Side-chain swaps in a nanobody against a PIN domain protein

Our target is a PIN domain-containing protein from Bacteroidota.

Target sequence: MKIDFIADTNFLIYVHEGNELIAPFLEYNFGISFISEVELLGFKNISKSQESKLKELIKDCFLIEWNSKIKEKTIDLRKRYSIKLPDAIIAATSLVYGLPLVTADKGFSKIEELDLILFEI

Starting nanobody, numbered sequentially rather than by an antibody scheme: QLQLVESGGGLVQAGGSLRLSCTASGSTGPMGWFRQGPGKEREFVAVINSSGDRTYYVDSVKGRFTISRDNAKNTLYLQMNSLKSEDTAVYYCAALPLAGQIIKEYWGKGTRVTVSS

The two are predicted to dock like this:
């Protein structure tokens, strides 16, 4: 199985809310960090309906768990850039796997070594 | 700027058939058909990947509608058979190309389909 891209949390939210979730997933195979699962499912007041739909979306992705390589890269990124911990973990996952990161968040562009694909509406 | 132009809409009796086309001005990536009925929100109808070998349909049209594409002509099709009054809608073509490290949605202006009883 080949993963084409790493996706961030906001990309998954956007696809979920826009009902476009099928077209990208018919074309590409997405990996996601465990931290994106935590962010998607761990928000306050999530409804059972929202949770069920998000779980189905996550099942269509390849979930990448925390490991020592990602930890070391996350630490390195946090020393060199002013970025929030979840974003650093997502960027580190992209770098460790050598895969482009798909995101609507242009804030990732400050990380120079990141191969960034911007999702625009 | 990718342009998508739909055609083939019209008035058709229930049980009839209609074929929609969408011509693209450039590279499209995966494509799809969406529709918006009177007083309803836009809904997904069918999508097809860039190579044309993987498709997915909303349940209400399975077995009646067929999505296909001719990449040599940059054209997407929707063959609609056994039409029902609930298929009455404006049908929109959509594309999701990856170009220049950007994935961006493009939409056509729509073509109207009216199914009379």
């Amino acid at each position: 199985m080949k993963i084409d891209f790493i996706a961030d949390t906001n990309f998954l939210i956007y696809v979920h809310e826009g009902n476009e979730l099928i077209a990208p997933f018919l074309e590409y195979n997405f990996g996601i960090s465990f931290i994106s699962e935590v962010e998607l499912l761990g928000f306050k007041n999530i409804s059972k309906s929202q949770e069920s739909k998000l779980k189905e979306l996550i099942k269509d992705c390849f979930l990448i768990e925390w490991n020592s390589k990602i930890k070391e890269k996350t630490i390195d990124l946090r020393k060199r850039y002013s970025i929030k911990l979840p974003d650093a973990i997502i960027a580190a996952t992209s770098l460790v796997y050598g895969l482009p990161l798909v995101t609507a968040d242009k804030g990732f562009s400050k990380i120079e070594e990141l191969d960034l694909i911007l999702f625009e509406i | 700027q990718l342009q998508l132009v739909e055609s083939g809409g019209g008035l058709v009796q229930a049980g009839g058939s209609l074929r929609l086309s969408c011509t693209a001005s450039g590279s499209t990536g995966p494509m799809g058909w969406f529709r918006q009925g009177p007083g309803k929100e836009r809904e997904f109808v069918a999508v097809i990947n860039s190579s044309g070998d993987r498709t997915y349909y909303v349940d209400s049209v399975k077995g009646r509608f067929t999505i296909s594409r001719d990449n040599a002509k940059n054209t997407l099709y929707l063959q609609m058979n056994s039409l029902k009054s609930e298929d009455t809608a404006v049908y929109y073509c959509a594309a999701l190309p990856l170009a220049g490290q950007i994935i961006k949605e493009y939409w056509g202006k729509g073509t109207r389909v009216t199914v009379s009883s």

Every structure and outcome here is a computed prediction, not a laboratory measurement.

Variant 1. We begin with three swaps in the binder: valine 47 to glycine, serine 50 to glutamate and lysine 104 to serine. Val47 rests on the target's Ile22 and Leu26, Ser50 hydrogen bonds to its Glu27, and Lys104 lies against its Glu120. Following these swaps, predicted binding is sharply reduced. No reliable pose emerges, but glycine plausibly removes hydrophobic contact while glutamate brings like charges together.

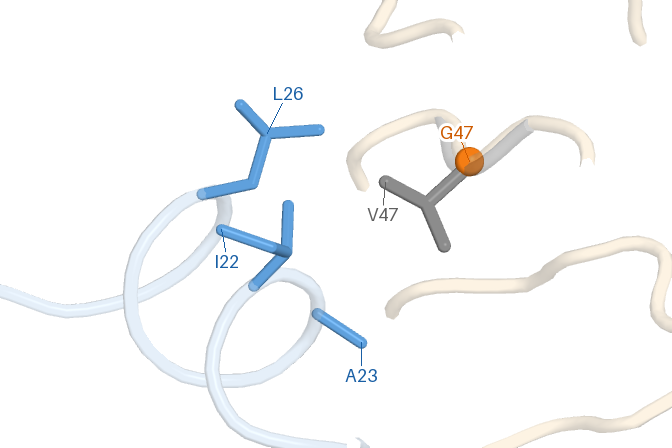
Valine 47 to glycine, laid onto the earlier pose, with the old side chain gray, the new residue orange and target Ile22, Ala23 and Leu26 blue. Dashes in these pictures mark polar contacts in a single prediction; the description keeps to bonds found in a majority of the models.

Variant 2. Still on the starting design, we take proline 30 to tyrosine, leucine 96 to phenylalanine and glutamate 105 to arginine. Pro30 touches target Ala23 and Glu27, Leu96 touches target Pro24 and Phe119, and Glu105 only grazes the surface. This variant's modelled grip is much looser than before. Tyr30 adds target Pro24 and Arg105 forms a salt bridge with target Glu20, but Phe96 leaves both its hydrophobic partners and binder Lys104 loses its contact. The gains apparently cannot repay the lost packing.

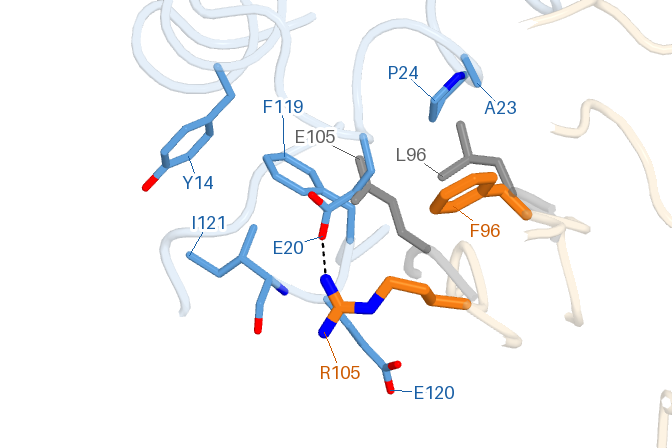
Glutamate 105 to arginine and leucine 96 to phenylalanine, with target Glu20, Pro24 and Phe119.

Variant 3. Now consider isoleucine 103 to tyrosine, lysine 104 to arginine and glutamate 105 to arginine. Ile103 lies along a target strand, touching Ile117 and Phe119 and pairing backbones with Leu118 and Glu120. Lys104 meets that same glutamate, while Glu105 is scarcely engaged. Affinity is estimated to be far lower than that of the working design, our best so far. The binder cannot be placed with confidence; perhaps tyrosine's ring crowds the strand pairing.

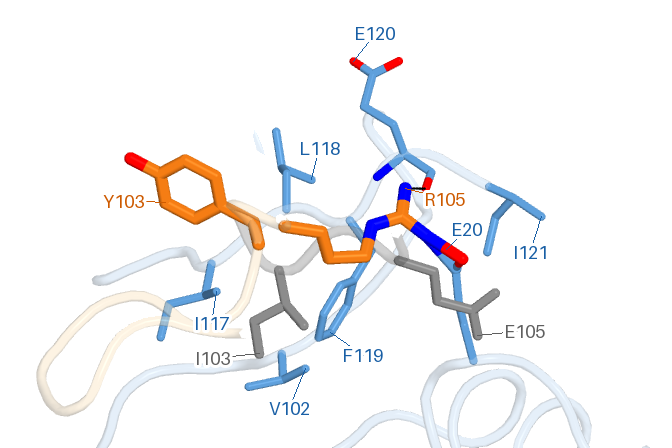
Isoleucine 103 to tyrosine and glutamate 105 to arginine, with target Glu20, Ile117 and Phe119.

Variant 4. Here the swap is isoleucine 103 to leucine, at the position covering target Ile117 and Phe119. This variant is predicted to be a stronger binder, and it becomes the working design. Leu103 gives up the first of those contacts but keeps the second and its backbone pairing, while binder Glu105 settles against target Tyr14. Moving the side chain's branch point may let the loop sit more comfortably.

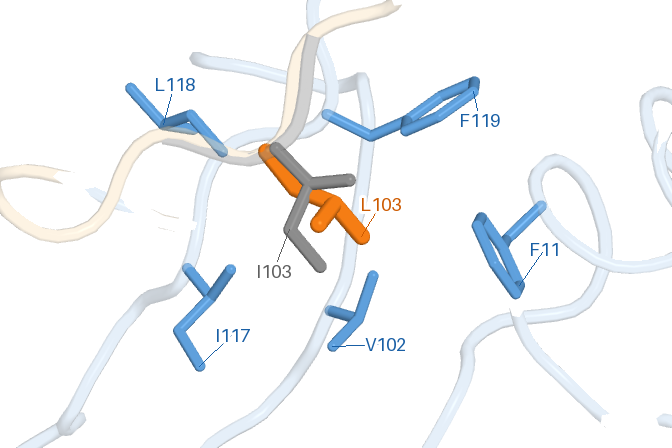
Isoleucine 103 to leucine, with target Ile117, Leu118 and Phe119.

Variant 5. Next come arginine 54 to histidine, isoleucine 102 to threonine and lysine 104 to threonine. Arg54 lies on target Leu26 and hydrogen bonds to its backbone. The other two touch target Glu120, Lys104 now with a salt bridge. With these swaps, computed binding is greatly reduced. There is no dependable pose to inspect, though histidine may lack arginine's reach, and threonine cannot replace lysine's charge.

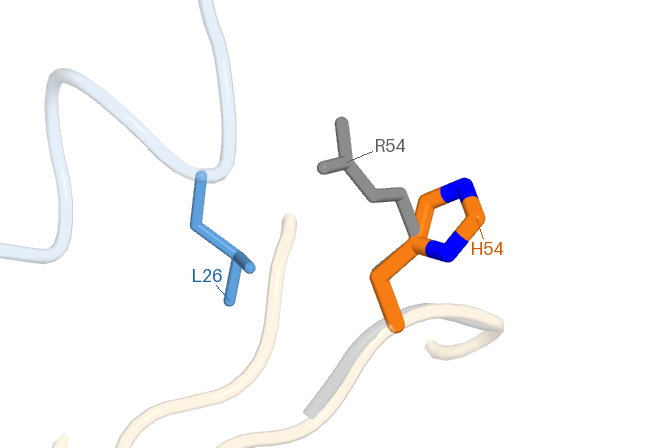
Arginine 54 to histidine, laid onto the earlier pose beside target Leu26.

Variant 6. Take serine 50 to leucine, arginine 54 to tyrosine and isoleucine 102 to tyrosine. The old residues engage target Glu27, Leu26 and Glu120, respectively. The predicted grip is far looser than before, and the binder's placement is uncertain. Changing two hydrogen-bonding residues along the same target helix is a likely cost, although we cannot separate it from the added bulk at binder position 102.

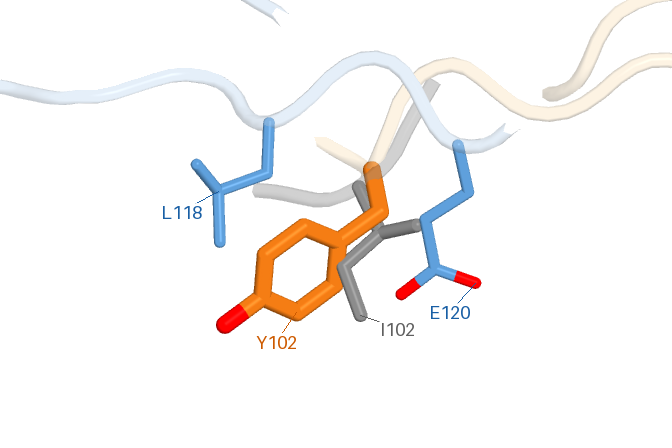
Isoleucine 102 to tyrosine, laid onto the earlier pose beside target Leu118 and Glu120.

Variant 7. We turn to glycine 100 to asparagine, leucine 103 to isoleucine and glutamate 105 to phenylalanine. Gly100 has no steady partner, Leu103 pairs with the target strand, and Glu105 hydrogen bonds to target Tyr14 and touches target Leu21. Estimated affinity is higher than that of the working design, so all three swaps carry forward. Phe105 lies on target Glu20 and Leu21, Ile103 reaches target Pro24 and Ile117, and Asn100 remains free. Binder Phe34 picks up target Asn19, although several contacts with target Glu120 disappear. A hydrophobic residue at 105 may suit this patch, but its effect is not isolated.

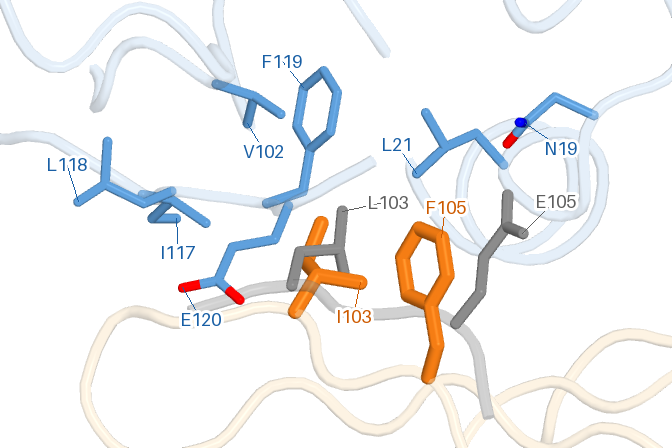
Leucine 103 to isoleucine and glutamate 105 to phenylalanine, with target Leu21, Ile117 and Phe119.

Variant 8. The swaps are proline 30 to glutamate, leucine 96 to asparagine and phenylalanine 105 to tyrosine. Pro30 touches target Ala23, Pro24 and Glu27. The other two share target Glu20 and Leu21, with Leu96 also reaching target Pro24. After these swaps, modelled binding is heavily reduced. Glu30 and Tyr105 find new hydrogen bonds to the target backbone, yet Asn96 hardly makes contact and binder Val47 leaves target Ile22. Hydrogen bonds seem a poor exchange for hydrophobic packing here.

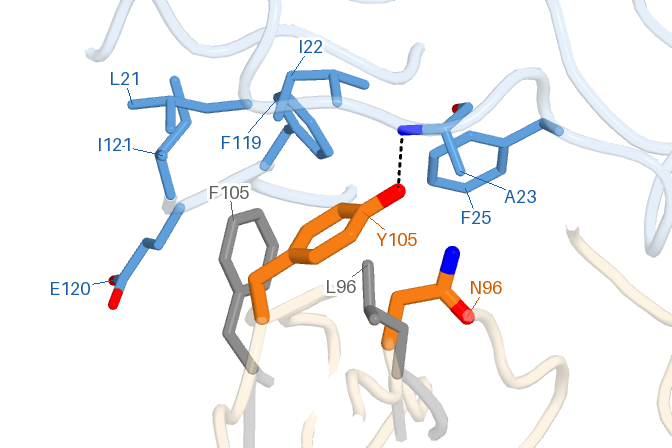
Phenylalanine 105 to tyrosine and leucine 96 to asparagine, with target Ile22, Ala23 and Phe25.

Variant 9. Now we have arginine 54 to glutamate, leucine 96 to arginine and isoleucine 103 to phenylalanine. Arg54 holds target Leu26, while Leu96 and Ile103 both meet target Pro24. This variant is expected to be a much weaker binder, and no convincing pose appears. Glutamate's side chain cannot donate arginine's hydrogen bond, and the two larger residues may crowd the target's proline.

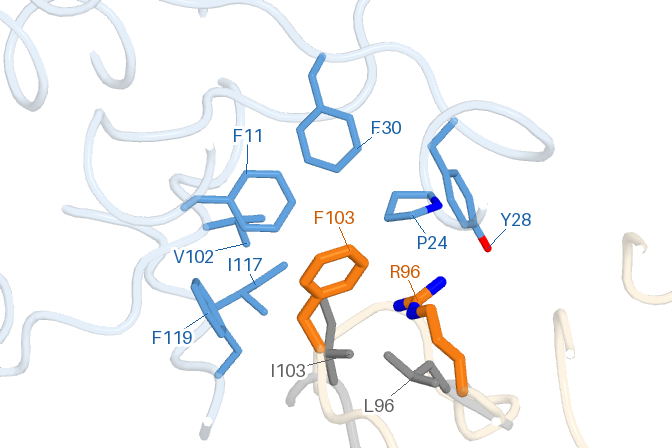
Isoleucine 103 to phenylalanine and leucine 96 to arginine, with target Pro24, Ile117 and Phe119.

Variant 10. Consider leucine 96 to alanine, glutamine 101 to arginine and phenylalanine 105 to isoleucine. Leu96 and Phe105 both cover target Glu20 and Leu21, while Gln101 hydrogen bonds to target Asp115, Leu116 and Leu118. Following these swaps, predicted binding is enhanced, giving us a new working design. Ala96 touches only target Pro24, and Arg101 forms a salt bridge with target Asp115. Ile105 contacts target Leu21 and Ile121 and pairs backbones with target Glu120, while binder Phe44 gains target Asn19 and binder Ile103 regains target Phe119. The smaller side chains may together let the loop close against the strand.

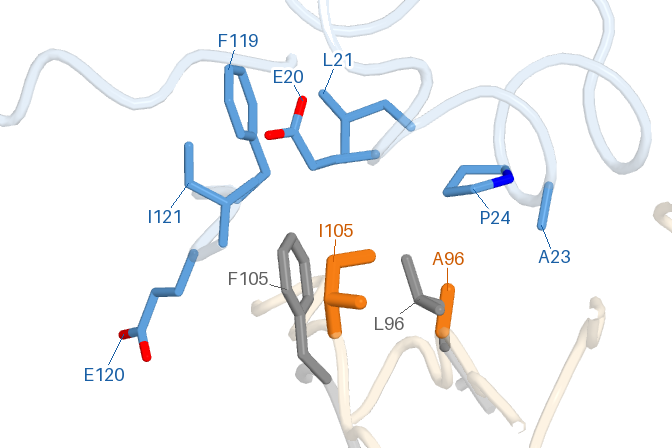
Phenylalanine 105 to isoleucine and leucine 96 to alanine, with target Leu21, Pro24 and Ile121.

Variant 11. Next are alanine 96 to glutamate, isoleucine 103 to leucine and isoleucine 105 to valine. Ala96 touches target Pro24, and both isoleucines pair with the target strand. The computed grip is looser than before. Glu96 and Leu103 keep the packing partners, but Val105 trades target Leu21 and Ile121 for Glu20, and both backbone bonds to target Glu120 vanish. Valine may be too short, or glutamate unwelcome near an acidic surface. Notice that leucine at 103 helped earlier, in different company.

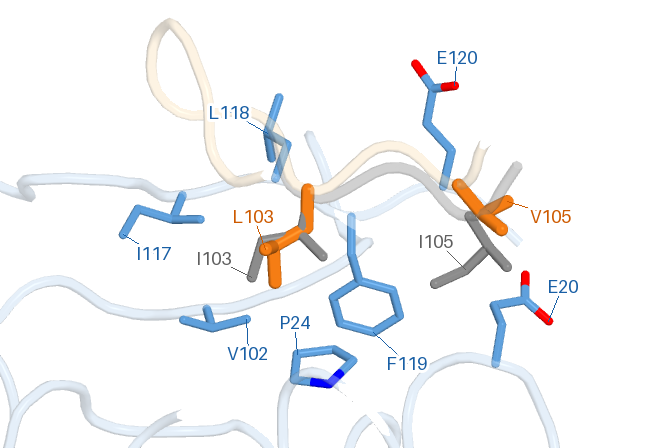
Isoleucine 103 to leucine and isoleucine 105 to valine, with target Glu20, Pro24 and Glu120.

Variant 12. Take arginine 54 to serine, arginine 101 to leucine and isoleucine 105 to valine. The arginines engage target Leu26 and Asp115, respectively, and Ile105 spans target Leu21 and Ile121. Affinity is estimated to fall far below that of the working design. Without a trustworthy pose, we can only suspect that shortening side chains at both the helix and the strand removes too much support.

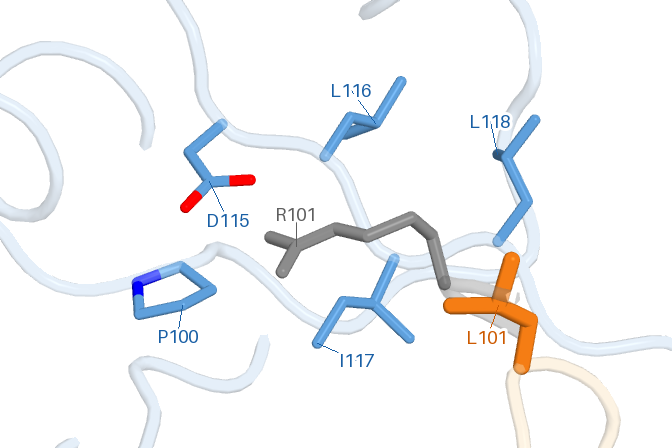
Arginine 101 to leucine, with target Asp115, Leu116 and Leu118.

Variant 13. Here we have asparagine 49 to methionine, threonine 55 to serine and arginine 101 to phenylalanine. Asn49 sits against target Leu26 and Glu27, Thr55 brushes that leucine, and Arg101 pairs with target Asp115. The variant is modelled as a far weaker binder. Met49 keeps its neighbours, Ser55 has no steady contact, and Phe101 retains only the backbone bond to target Leu118. Binder Val47 and Arg54 both lose target Leu26, suggesting that methionine may displace them.

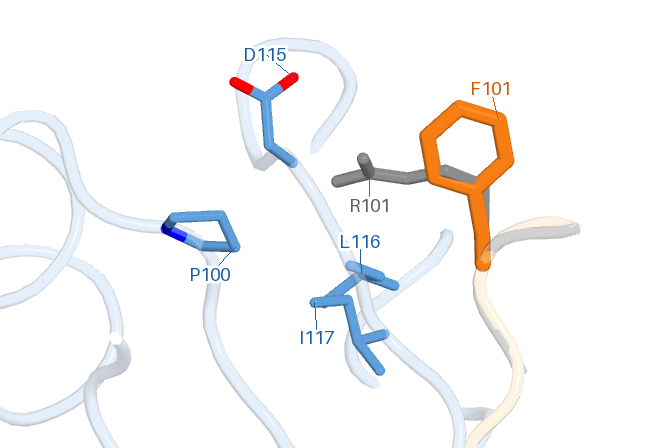
Arginine 101 to phenylalanine, with target Asp115, Leu116 and Ile117.

Variant 14. We move to alanine 96 to glycine, asparagine 100 to aspartate and arginine 101 to glutamine. Ala96 meets target Pro24, Asn100 has no regular partner, and Arg101 bridges to target Asp115. With these swaps, predicted binding is reduced. Gln101 recovers its original hydrogen bonds and Asp100 stays free, but Gly96 scarcely reaches the proline, and binder Ile105 loses target Leu21 and its backbone bond. Alanine's methyl group may help seat the loop, though the more negative charge could also matter.

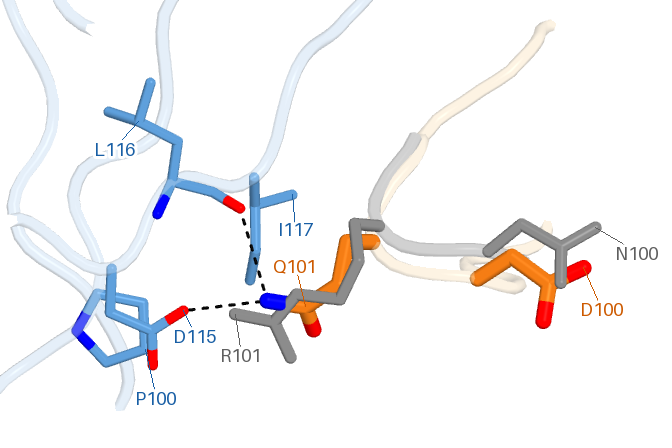
Arginine 101 to glutamine and asparagine 100 to aspartate, with target Asp115 and Leu116.

Variant 15. Now try arginine 54 to serine, arginine 101 to tyrosine and isoleucine 103 to arginine. The old arginines hold target Leu26 and Asp115, while Ile103 nestles among target Pro24, Ile117 and Phe119. The expected grip is much looser than before, with no settled pose. Burying a charge in that hydrophobic patch is probably costly, as may be giving up the two original arginines.

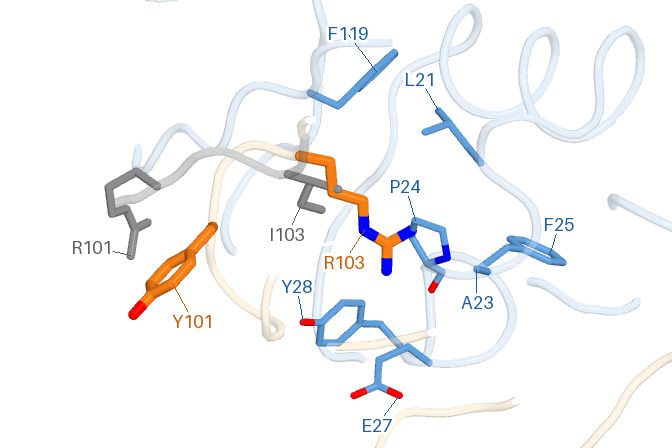
Isoleucine 103 to arginine and arginine 101 to tyrosine, laid onto the earlier pose near target Pro24, Tyr28 and Phe119.

Variant 16. The swaps are isoleucine 48 to methionine, asparagine 49 to tyrosine and arginine 54 to lysine. All three sit by target Leu26, which Ile48 grazes, Asn49 leans on and Arg54 hydrogen bonds to. Estimated affinity is far lower than that of the working design. The binder shifts, Tyr49 bonds to the backbone of target Pro24, and neither Met48 nor Lys54 holds a steady contact. Binder Phe34 and Phe44 also lose target Asn19. Tyrosine's bulk may force the move, or lysine may be unable to mimic arginine's bonding.

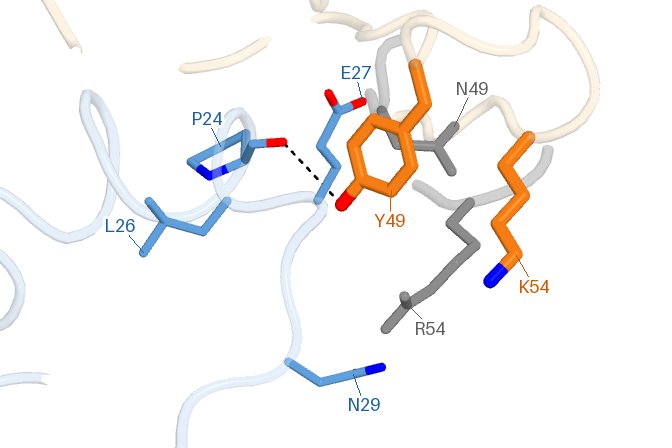
Asparagine 49 to tyrosine and arginine 54 to lysine, with target Pro24, Leu26 and Glu27.

Variant 17. Consider arginine 101 to asparagine. Arg101 makes a salt bridge with target Asp115 and a backbone bond with target Leu118. This variant is predicted to be about as effective a binder, and the working design keeps its arginine. Asn101 loses the bridge but preserves the backbone bond, while binder Leu98 gains target Phe5. The salt bridge therefore appears dispensable.

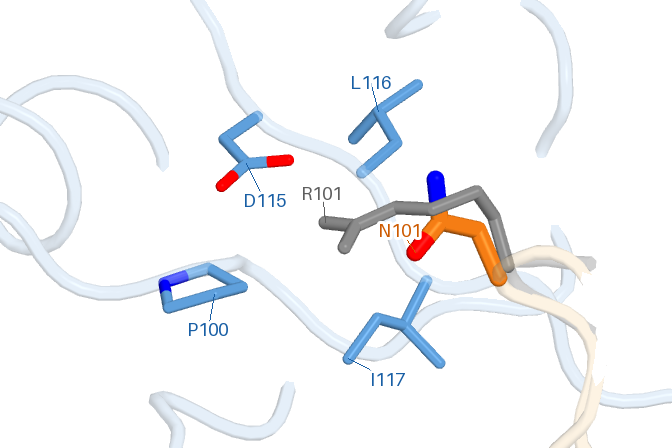
Arginine 101 to asparagine, with target Asp115, Leu116 and Ile117.

Variant 18. Next come serine 50 to lysine, tyrosine 56 to phenylalanine and isoleucine 103 to asparagine. Ser50 bonds to target Glu27, Tyr56 rests on target Ile22, and Ile103 covers target Pro24, Ile117 and Phe119. After these swaps, computed binding is sharply reduced, and the complex has no reliable arrangement. Lysine may be too long despite its complementary charge, and polar asparagine probably suits the hydrophobic patch poorly.

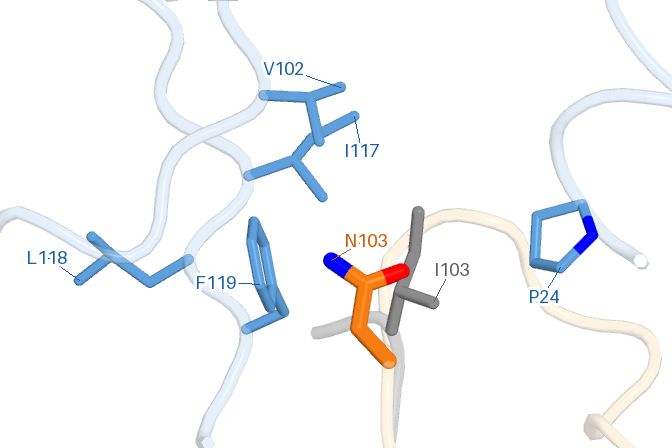
Isoleucine 103 to asparagine, with target Pro24, Ile117 and Phe119.

Variant 19. Take tyrosine 56 to phenylalanine, arginine 101 to asparagine and lysine 104 to tyrosine. The old side chains meet target Ile22, Asp115 and Glu120, respectively. The modelled grip is far looser than before. Phe56 keeps its contact, but Asn101 and Tyr104 have no steady partners, and binder Ile102 and Ile105 lose their links to target Glu120. Since Asn101 alone was tolerated, suspicion falls on Tyr104 loosening the strand pairing, though that swap is not isolated.

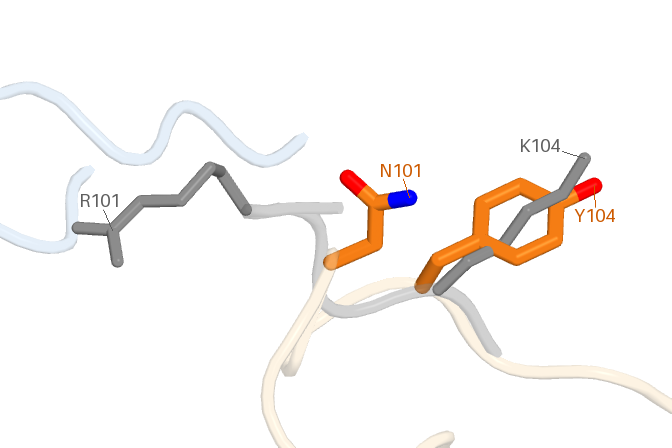
Arginine 101 to asparagine and lysine 104 to tyrosine, with the old binder laid onto the new pose and no target residue near enough to draw.

The best design overall is variant 10, predicted to bind far better than the start, with a confidently modelled interface. It carries leucine 96 to alanine, glycine 100 to asparagine, glutamine 101 to arginine and glutamate 105 to isoleucine.

Final sequence: QLQLVESGGGLVQAGGSLRLSCTASGSTGPMGWFRQGPGKEREFVAVINSSGDRTYYVDSVKGRFTISRDNAKNTLYLQMNSLKSEDTAVYYCAAAPLANRIIKIYWGKGTRVTVSS

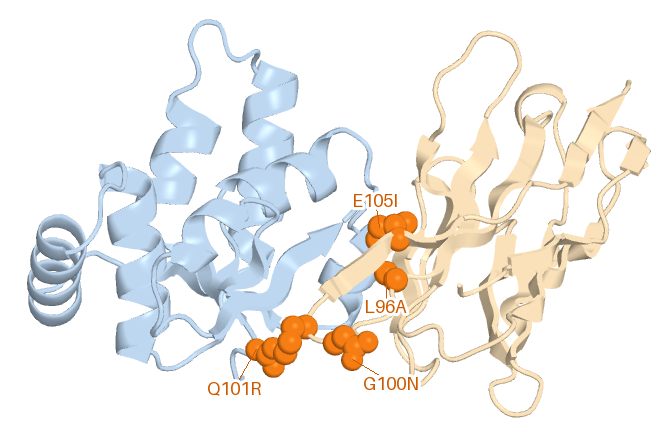
The final complex, with the target pale blue, the binder pale orange and side chains that differ from the start as orange spheres.

So what does this target want? The predictions favor a binder loop that pairs its backbone, through positions 101, 103 and 105, with target Leu118 and Glu120. They favor isoleucine at 103, or leucine in some settings, with isoleucine at 105 reaching target Leu21 and Ile121 and a small alanine at 96 against target Pro24. Binder position 101 accepts arginine or asparagine, and Lys104 seems worth keeping beside target Glu120.

Along the target helix, the predictions favor retaining binder Val47, Asn49 and Tyr56 for packing, Ser50 for hydrogen bonds to target Glu27, and Arg54 for the backbone of target Leu26. They disfavor replacing those last two binder residues, putting aromatic or polar side chains at 103, and putting a ring or a charge at 96. These warnings come from combined swaps, so the blame on any one is tentative, but new polar contacts repeatedly fail to rescue predicted binding when the surrounding packing is lost.